User: What surface does this 63-residue minibinder cover on its target, carbon monoxide dehydrogenase from unclassified Chloroflexota?

The target, possibly one domain of the protein: MGRRRDSRSCRARGRRHRSDRGSPRQRRVQARDGRSVDRARAARGRVKLEHRVTVDAPRAKVWAVLMDLPVAARCVPGTHEVAADGGGVRGTLDVRVGPVKLALGGTVAIESRDEAAGTARLRADAEDRRIGGAVRALVDLSVTGDAPTELRIASDVAVLGRIGELGQALIARQADKVLAGFAECLRATVAAR

The starting binder: MPPTPEELEEMIEEFMYHMPIFFDILLDMLENTPDEEEKRRIFEDQLDNMDEYPYEMFFGPQQ

Structure prediction before any mutation:
């Protein structure tokens, strides 16, 4: 007597996804088990972005603000309840992705940094429990130059669950808006020090 | 400045594409929220946001 009630297993099954450019059929990963569904599940919900911000200030000032995570996090538009958390920060980010308004609660931590090189890697983990959706991001920061200082932000964002169904283009568009707001606030914060 | 006919058509097409996804997500939010007062607040908040979506996408600050 099988129990079956298949659960719809929906999320993990992810239908198709579009991890790189929305190619509808990317099947050729392997031929033995043959289900394209398995491959789509492995590839979905990932967005890679790169942004550059020019700040008309000394490198040391820019770096100090970036490494002061509570201060830097408050520059991200939509953040609430930012608090220090074991060397990182915790908080909530309200963000719109297309017609959906999300409340992503989570943390950001420094995984590594190299003061002499002006580089750091951050890890962010957040979720909206109302939909079982999560976002994980690895963010590589690099500061170069000096008055002006160039900040490069390379982000590798994995989107899990229903949030990924909204599509990479909407997610990237929202990330661009967030980074523009962050850049404005960063410039003002650095200038005030 | 009002949208051109082509811009309006693009707005409508994107709206129509995302609405089924939006409603599926909204239903999940409501189903995963046991408190009835919180359900109502989520419903209202998401509908308010959805009303603003087409215009913000085309005519937001960076347009």
């Amino acid at each position: 007597m099988g129990r079956r009630r298949d659960s719809r297993s929906c999320r993990a099954r992810g239908r198709r996804h579009r991890s790189d450019r929305g190619s509808p059929r990317q099947r050729r990963v392997q031929a033995r088990d043959g289900r394209s569904v398995d491959r789509a599940r492995a590839a979905r919900g990932r967005v890679k972005l790169e942004h550059r911000v020019t700040v008309d200030a000394p490198r040391a000032k820019v770096w100090a603000v970036l490494m002061d995570l509570p201060v830097a996090a408050r520059c991200v538009p939509g953040t609430h309840e930012v608090a220090a958390d074991g060397g990182g920060v915790r908080g909530t980010l309200d963000v719109r992705v297309g017609p959906v308004k999300l409340a992503l609660g989570g943390t950001v931590a420094i995984e590594s940094r190299d003061e002499a090189a002006g580089t750091a890697r951050l890890r962010a983990d957040a979720e909206d429990r109302r939909i079982g959706g999560a976002v994980r991001a690895l963010v590589d920061l690099s500061v170069t130059g000096d008055a002006p200082t160039e900040l490069r932000i390379a982000s590798d964002v994995a989107v899990l669950g229903r949030i990924g169904e909204l599509g990479q283009a909407l997610i990237a568009r929202q990330a661009d808006k967030v980074l523009a707001g962050f850049a404005e606030c960063l410039r003002a914060t650095v200038a005030a020090r | 400045m009002p949208p051109t006919p082509e811009e309006l058509e693009e707005m409508i097409e994107e709206f129509m594409y995302h609405m089924p996804i939006f409603f599926d997500i909204l239903l999940d939010m409501l189903e995963n929220t046991p408190d009835e007062e919180e359900k109502r607040r989520i419903f209202e908040d998401q509908l308010d946001n959805m009303d603003e979506y087409p215009y913000e996408m085309f005519f937001g600050p960076q347009q």

Reply: Two binder helices cover a hydrophobic patch formed by the target's Pro99, Val100, Ile131, Leu166 and Leu170, bordered by its positively charged Arg96, Lys101, Arg130, Arg162 and Arg173. Every structure and effect here is computed from a model of the interface, not measured. Each mutant is built on and compared with the parent sequence, meaning the best design so far.

User: Is changing the binder's methionine 29 to glutamine expected to keep, gain or lose binding?

Reply: It is likely to lose binding, so the parent sequence stands. Met29, in the first helix, rests against the target's Arg130 and Ile131. The mutant cannot be placed reliably, but a polar amide plausibly suits Ile131 less than methionine does.

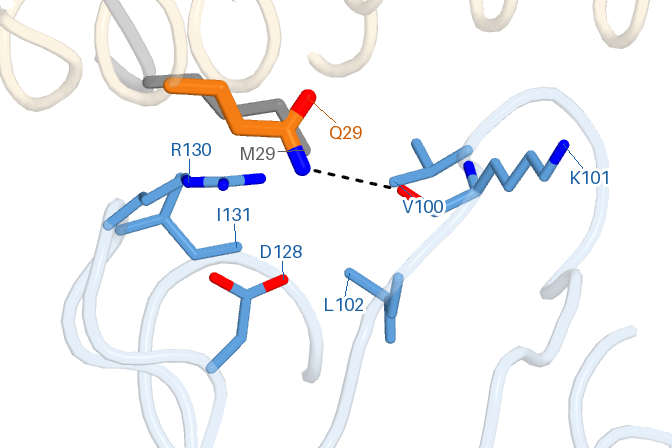
Methionine 29 to glutamine, with the old side chain gray, the new one orange, and target residues including Arg130 and Ile131 blue. The close-ups each come from a single predicted structure, whose polar contacts are dashed; some don't hold up in repeat predictions, and the text doesn't count them.

User: Does aspartate 45 to tyrosine, with glutamine 46 to glutamate, retain, exceed or fall short of the parent's binding?

Reply: It is predicted to fall far short and is dropped. Both original residues hold the target's Lys101 from the second helix, Asp45 through a salt bridge and Gln46 through a hydrogen bond to its backbone. No dependable pose emerges, and either substitution could be responsible.

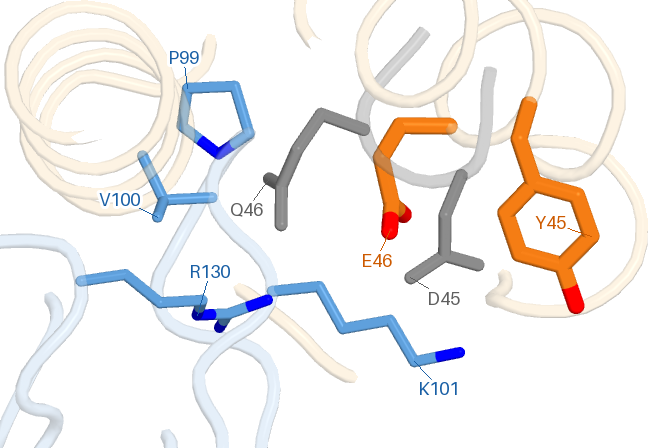
Aspartate 45 to tyrosine and glutamine 46 to glutamate, overlaid on the earlier pose near target Val100 and Lys101.

User: How would the binder fare with methionine 29 to glutamate and methionine 50 to valine?

Reply: Likely worse, so both methionines stay. Met50, in the second helix, only grazes the target's Pro99, and the mutant's placement is uncertain. A charge beside the target's Ile131 may be costly despite Arg130 nearby, though the valine could also matter.

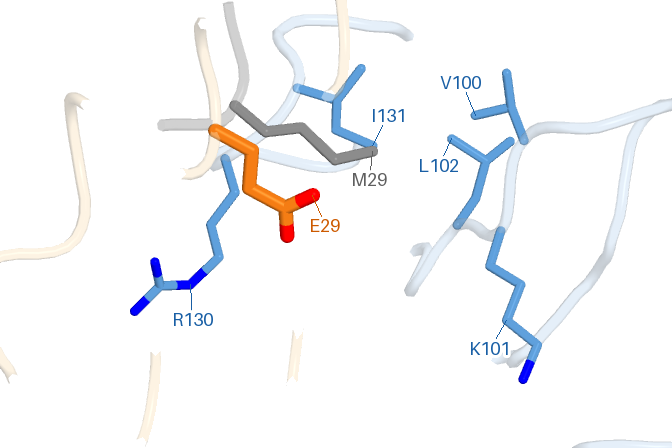
Methionine 29 to glutamate, near target Arg130 and Ile131.

User: Is histidine 18 to leucine, with aspartate 45 to tryptophan, an improvement or a regression?

Reply: A predicted regression, and neither is kept. His18, in the first helix, lies against the target's Pro99 and Leu170. Leucine seems compatible with those neighbors, while tryptophan cannot form Asp45's salt bridge, but the mutant has no trustworthy pose and the two effects cannot be separated.

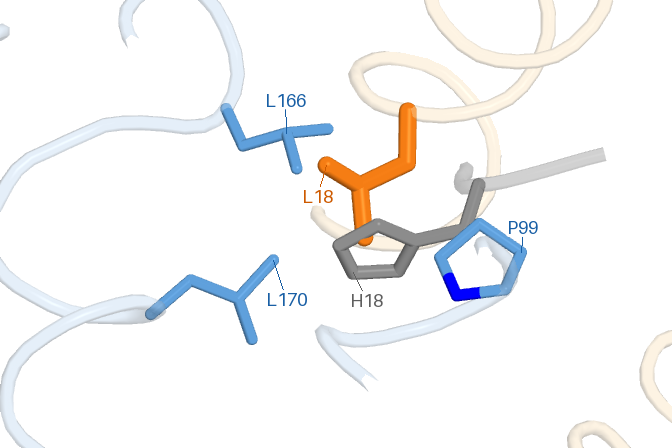
Histidine 18 to leucine, near target Pro99, Leu166 and Leu170.

User: Is histidine 18 to isoleucine affinity-enhancing, affinity-reducing or neutral?

Reply: It is predicted to enhance affinity and becomes the parent sequence. Ile18 keeps the contacts with the target's Pro99 and Leu170 and adds Leu166, suggesting that it fits this nonpolar cluster better than a polar ring. As the binder shifts, its Tyr17 gains a hydrogen bond to the backbone of target Glu165, and its Ile42 leaves target Arg130.

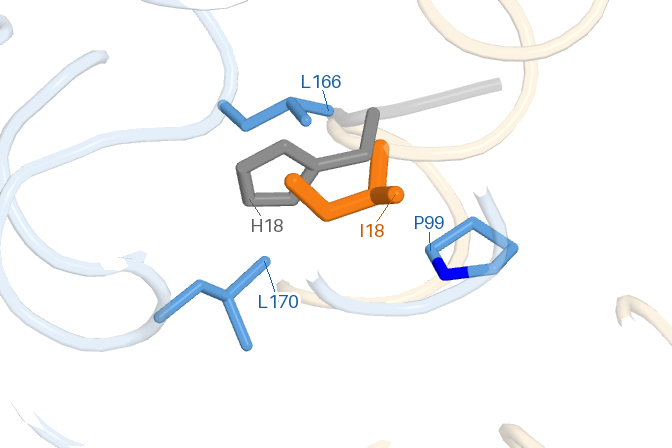
Histidine 18 to isoleucine, with the old binder overlaid on the new pose near target Pro99, Leu166 and Leu170.

User: Would isoleucine 25 to tyrosine make it bind any differently?

Reply: Yes, far more weakly in the prediction, so Ile25 stays. It sits in the first helix among the target's Val100, Ile131, Arg162 and Ile163. Tyrosine may be too bulky for that space, although there is no reliable pose to confirm this.

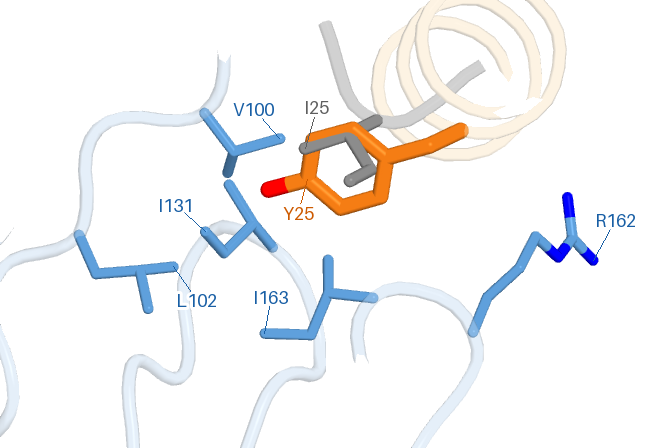
Isoleucine 25 to tyrosine, near target Val100, Ile131, Arg162 and Ile163.

User: Should tyrosine 17 to glutamate, with glutamine 46 to phenylalanine, keep, gain or lose binding?

Reply: It is expected to keep about the same binding, and the parent sequence stands. Glu17 loses tyrosine's hydrogen bonds to the target's Arg44 and Glu165, while Phe46 trades the bond to target Lys101 for packing against Pro99 and Val100. In the shifted pose, the binder's Phe22 and Asp45 gain contacts as Glu14 and Ile18 lose some, so the changes may offset one another.

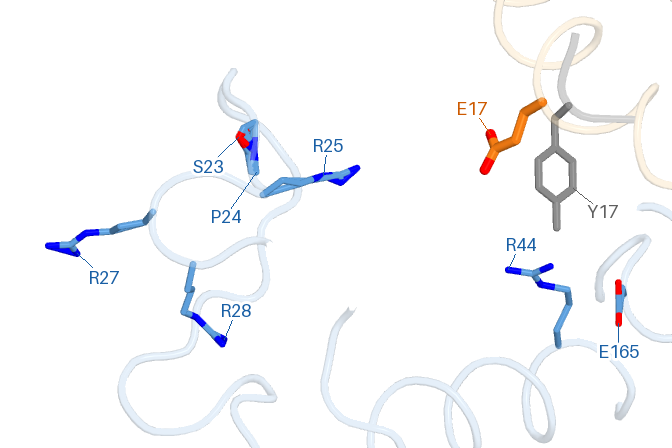
Tyrosine 17 to glutamate, near target Arg44 and Glu165.

User: Does isoleucine 21 to valine, with aspartate 28 to glutamate, match, exceed or fall short of the parent?

Reply: It exceeds the parent's predicted binding, and both first-helix substitutions are carried forward. Val21 still meets the target's Glu165 and Leu166. Glu28 preserves the salt bridge to target Arg162 and also reaches Ile131, while a shift returns the binder's Ile42 to target Arg130. Glutamate's extra length may help, but neither substitution is tested alone.

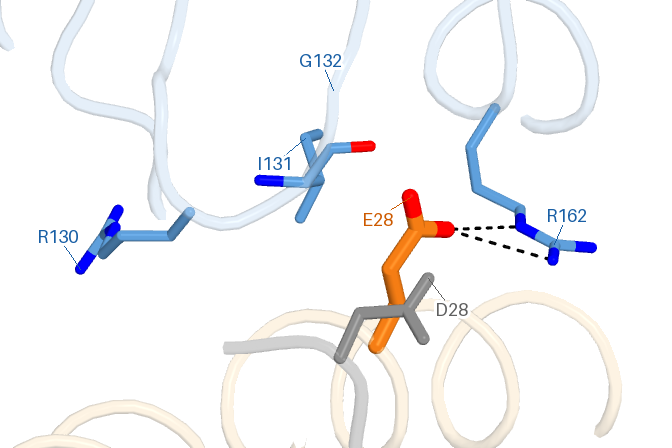
Aspartate 28 to glutamate, near target Ile131 and Arg162.

User: Were the binder to carry isoleucine 18 to histidine and leucine 27 to arginine, how would it fare?

Reply: Likely far worse, so both are discarded. His18 loses the target's Leu166, and the binder's Tyr17 loses its bond to the Glu165 backbone. This mirrors the earlier gain from isoleucine. Position 27 makes no lasting target contact either way, though arginine could affect the binder's own fold.

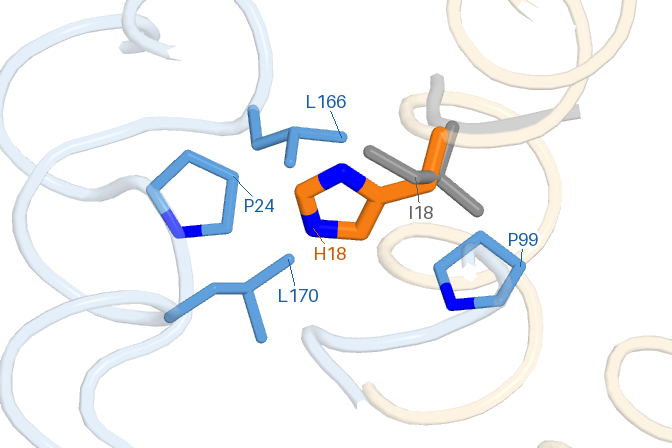
Isoleucine 18 to histidine, with the old binder overlaid on the new pose near target Pro99, Leu166 and Leu170.

User: Is methionine 50 to alanine, with glutamine 62 to asparagine, a step forward or back?

Reply: Neither: it is predicted to be on par and is not adopted. The pose shifts, but Ala50 still touches the target's Pro99, so a long side chain seems unnecessary there. Position 62, in the binder's tail, loses only a glancing contact with target Lys177.

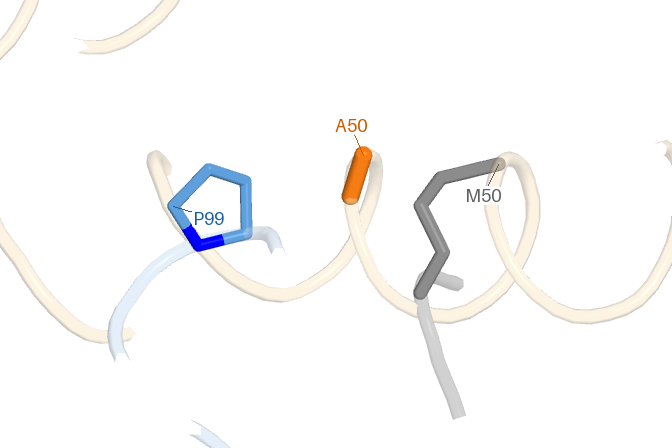
Methionine 50 to alanine, beside target Pro99.

User: How would you categorize the effect of tyrosine 53 to isoleucine on affinity?

Reply: Strongly affinity-reducing in the model, so Tyr53 stays. From the second helix it covers the target's Gly98 and Pro99, whereas isoleucine reaches only Pro99. A flat ring probably fits this loop better. The binder also shifts, gaining a backbone hydrogen bond from Met57 to target Arg173 but losing Glu14's salt bridge to that arginine and Asn49's hold on target Arg96.

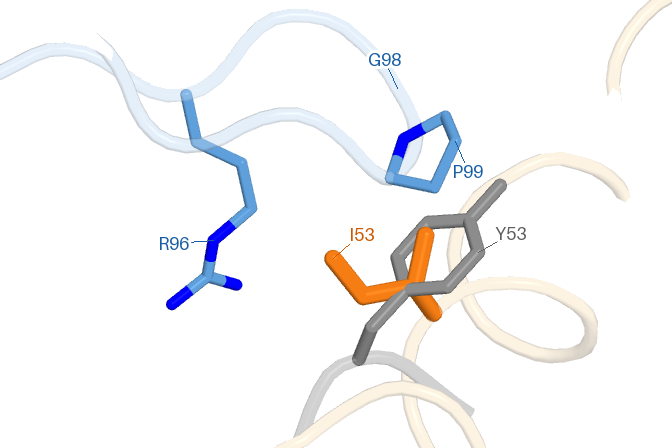
Tyrosine 53 to isoleucine, near target Arg96, Gly98 and Pro99.

User: Would methionine 29 to valine, with glutamine 63 to alanine, alter binding?

Reply: Yes, predicted binding is weaker, and the parent sequence stands. The shorter Val29 keeps the target's Ile131 but misses Arg130, and Ala63, at the binder's end, lets go of target Arg173. New salt bridges form elsewhere, but the binder's Ile25 slips off target Val100 and Leu166. Lost packing may outweigh those gains, with either substitution contributing.

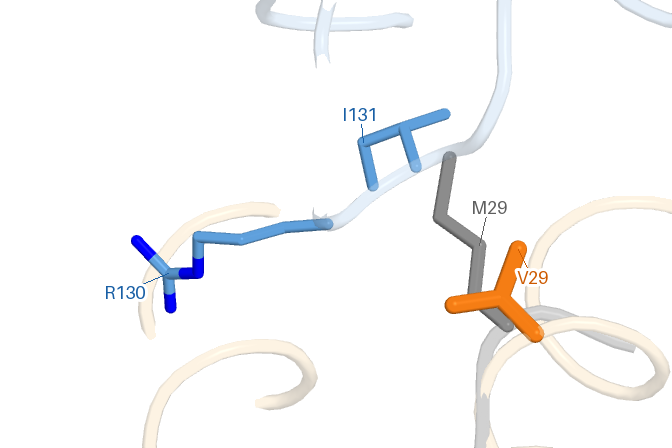
Methionine 29 to valine, with the old binder overlaid on the new pose near target Arg130 and Ile131.

User: Is glutamine 46 to leucine, with glutamate 52 to tyrosine, expected to keep, gain or lose binding?

Reply: It is likely to lose a great deal and is set aside. Leucine's side chain cannot hydrogen-bond to the backbone of target Lys101, and tyrosine removes a negative charge that just brushes target Arg96. Yet the Phe46 mutant loses that same bond at no net cost, and without a credible pose the cause remains unclear.

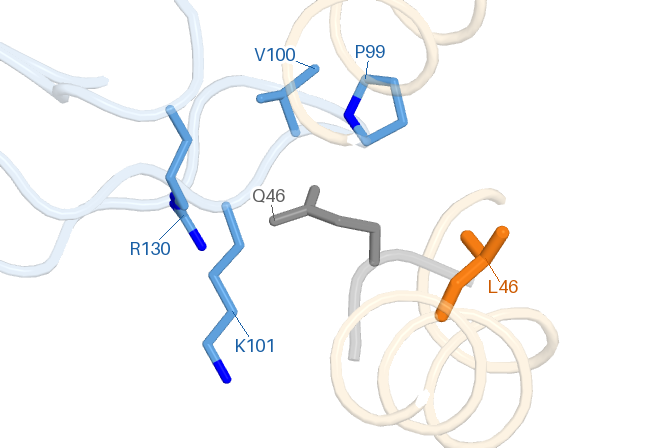
Glutamine 46 to leucine, overlaid on the earlier pose near target Pro99, Val100 and Lys101.

User: Does asparagine 49 to alanine, with methionine 50 to alanine, retain, exceed or fall short of the parent's binding?

Reply: It is predicted to exceed it, and both join the parent sequence. Ala49 still touches the target's Arg96 but gives up hydrogen bonds to Arg96 and Pro99, and both it and the binder's Asp45 lose target Lys101. Ala50 stays against Pro99 and gains a backbone-to-backbone hydrogen bond with it. Smaller side chains may let the helix settle closer to the loop. The earlier Ala50 mutant is merely on par, so the gain may need Ala49 or the pair.

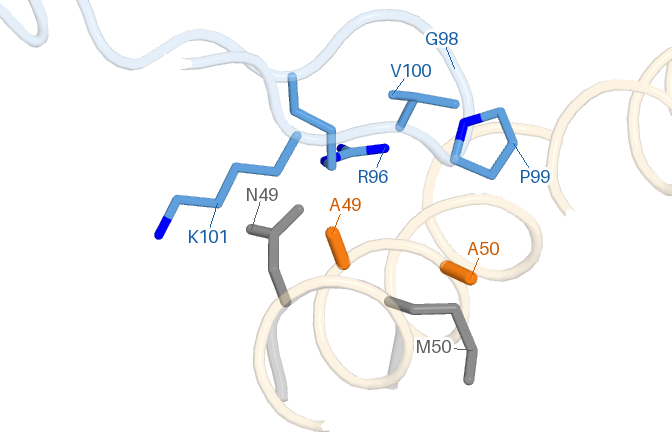
Asparagine 49 to alanine and methionine 50 to alanine, near target Arg96, Pro99 and Lys101.

User: How would methionine 16 to arginine, with aspartate 45 to glutamate, fare?

Reply: Likely on par, leaving the parent sequence unchanged. Position 16 has no stable target contact before or after. Unlike Asp45 in this parent, Glu45 forms salt bridges with the target's Lys101 and Arg130. These bring no evident gain, perhaps because water competes for exposed charges.

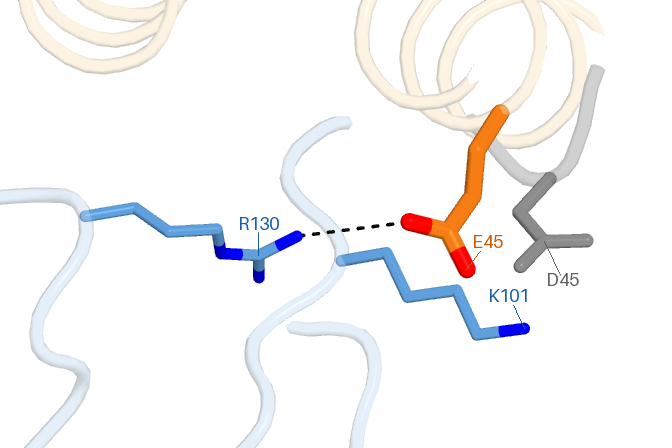
Aspartate 45 to glutamate, near target Lys101 and Arg130.

User: Is isoleucine 18 to glutamate an improvement or a regression?

Reply: A large predicted regression, so Ile18 stays. Glutamate touches the same target residues, Pro99, Leu166 and Leu170, but burying a charge among them is probably costly. The binder's Ala50 also loses its packing and hydrogen bond with Pro99, and new contacts from its Val21, Asp24 and Asp45 apparently do not compensate.

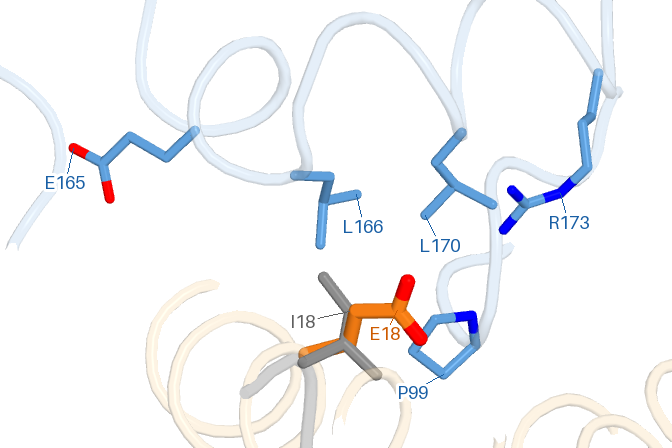
Isoleucine 18 to glutamate, near target Pro99, Leu166 and Leu170.

User: Which design is best overall, and what does this target want from a binder?

Reply: The best combines histidine 18 to isoleucine, isoleucine 21 to valine, aspartate 28 to glutamate, asparagine 49 to alanine and methionine 50 to alanine. It is predicted to bind far better than the start, with a confidently modelled interface.

Its sequence: MPPTPEELEEMIEEFMYIMPVFFDILLEMLENTPDEEEKRRIFEDQLDAADEYPYEMFFGPQQ

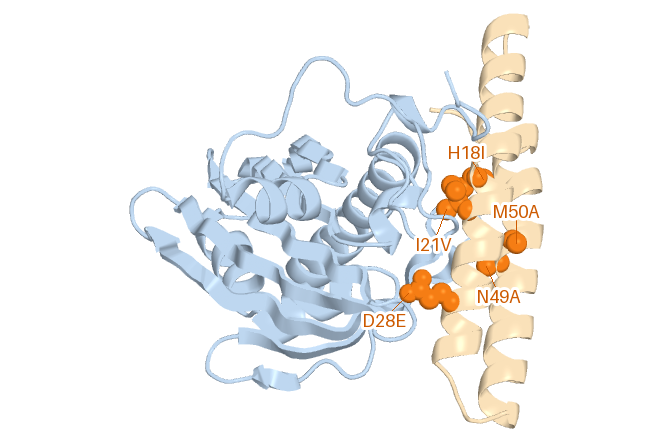
The final complex, with the target pale blue, the binder pale orange and side chains that differ from the start as orange spheres.

On the binder's first helix, the predictions favor nonpolar side chains of suitable size: isoleucine at 18 against the target's Pro99, Leu166 and Leu170, isoleucine at 25 against Val100 and Ile131, and methionine at 29 across Arg130 and Ile131. The binder's Val21 and Glu28 are favored together, with the glutamate pairing with target Arg162.

On the second helix, they favor alanines at 49 and 50 and tyrosine at 53 around the target's Pro99 loop. Gln46 bonds to the target's backbone, though phenylalanine is tolerated there in one pairing. The binder's Glu14, Glu52 and Glu56 meet the positive rim, but extra salt bridges need not help.

The predictions argue against a charge or histidine at 18, a bulky ring at 25, polar or shorter residues at 29, and trading the ring at 53 for a branched side chain.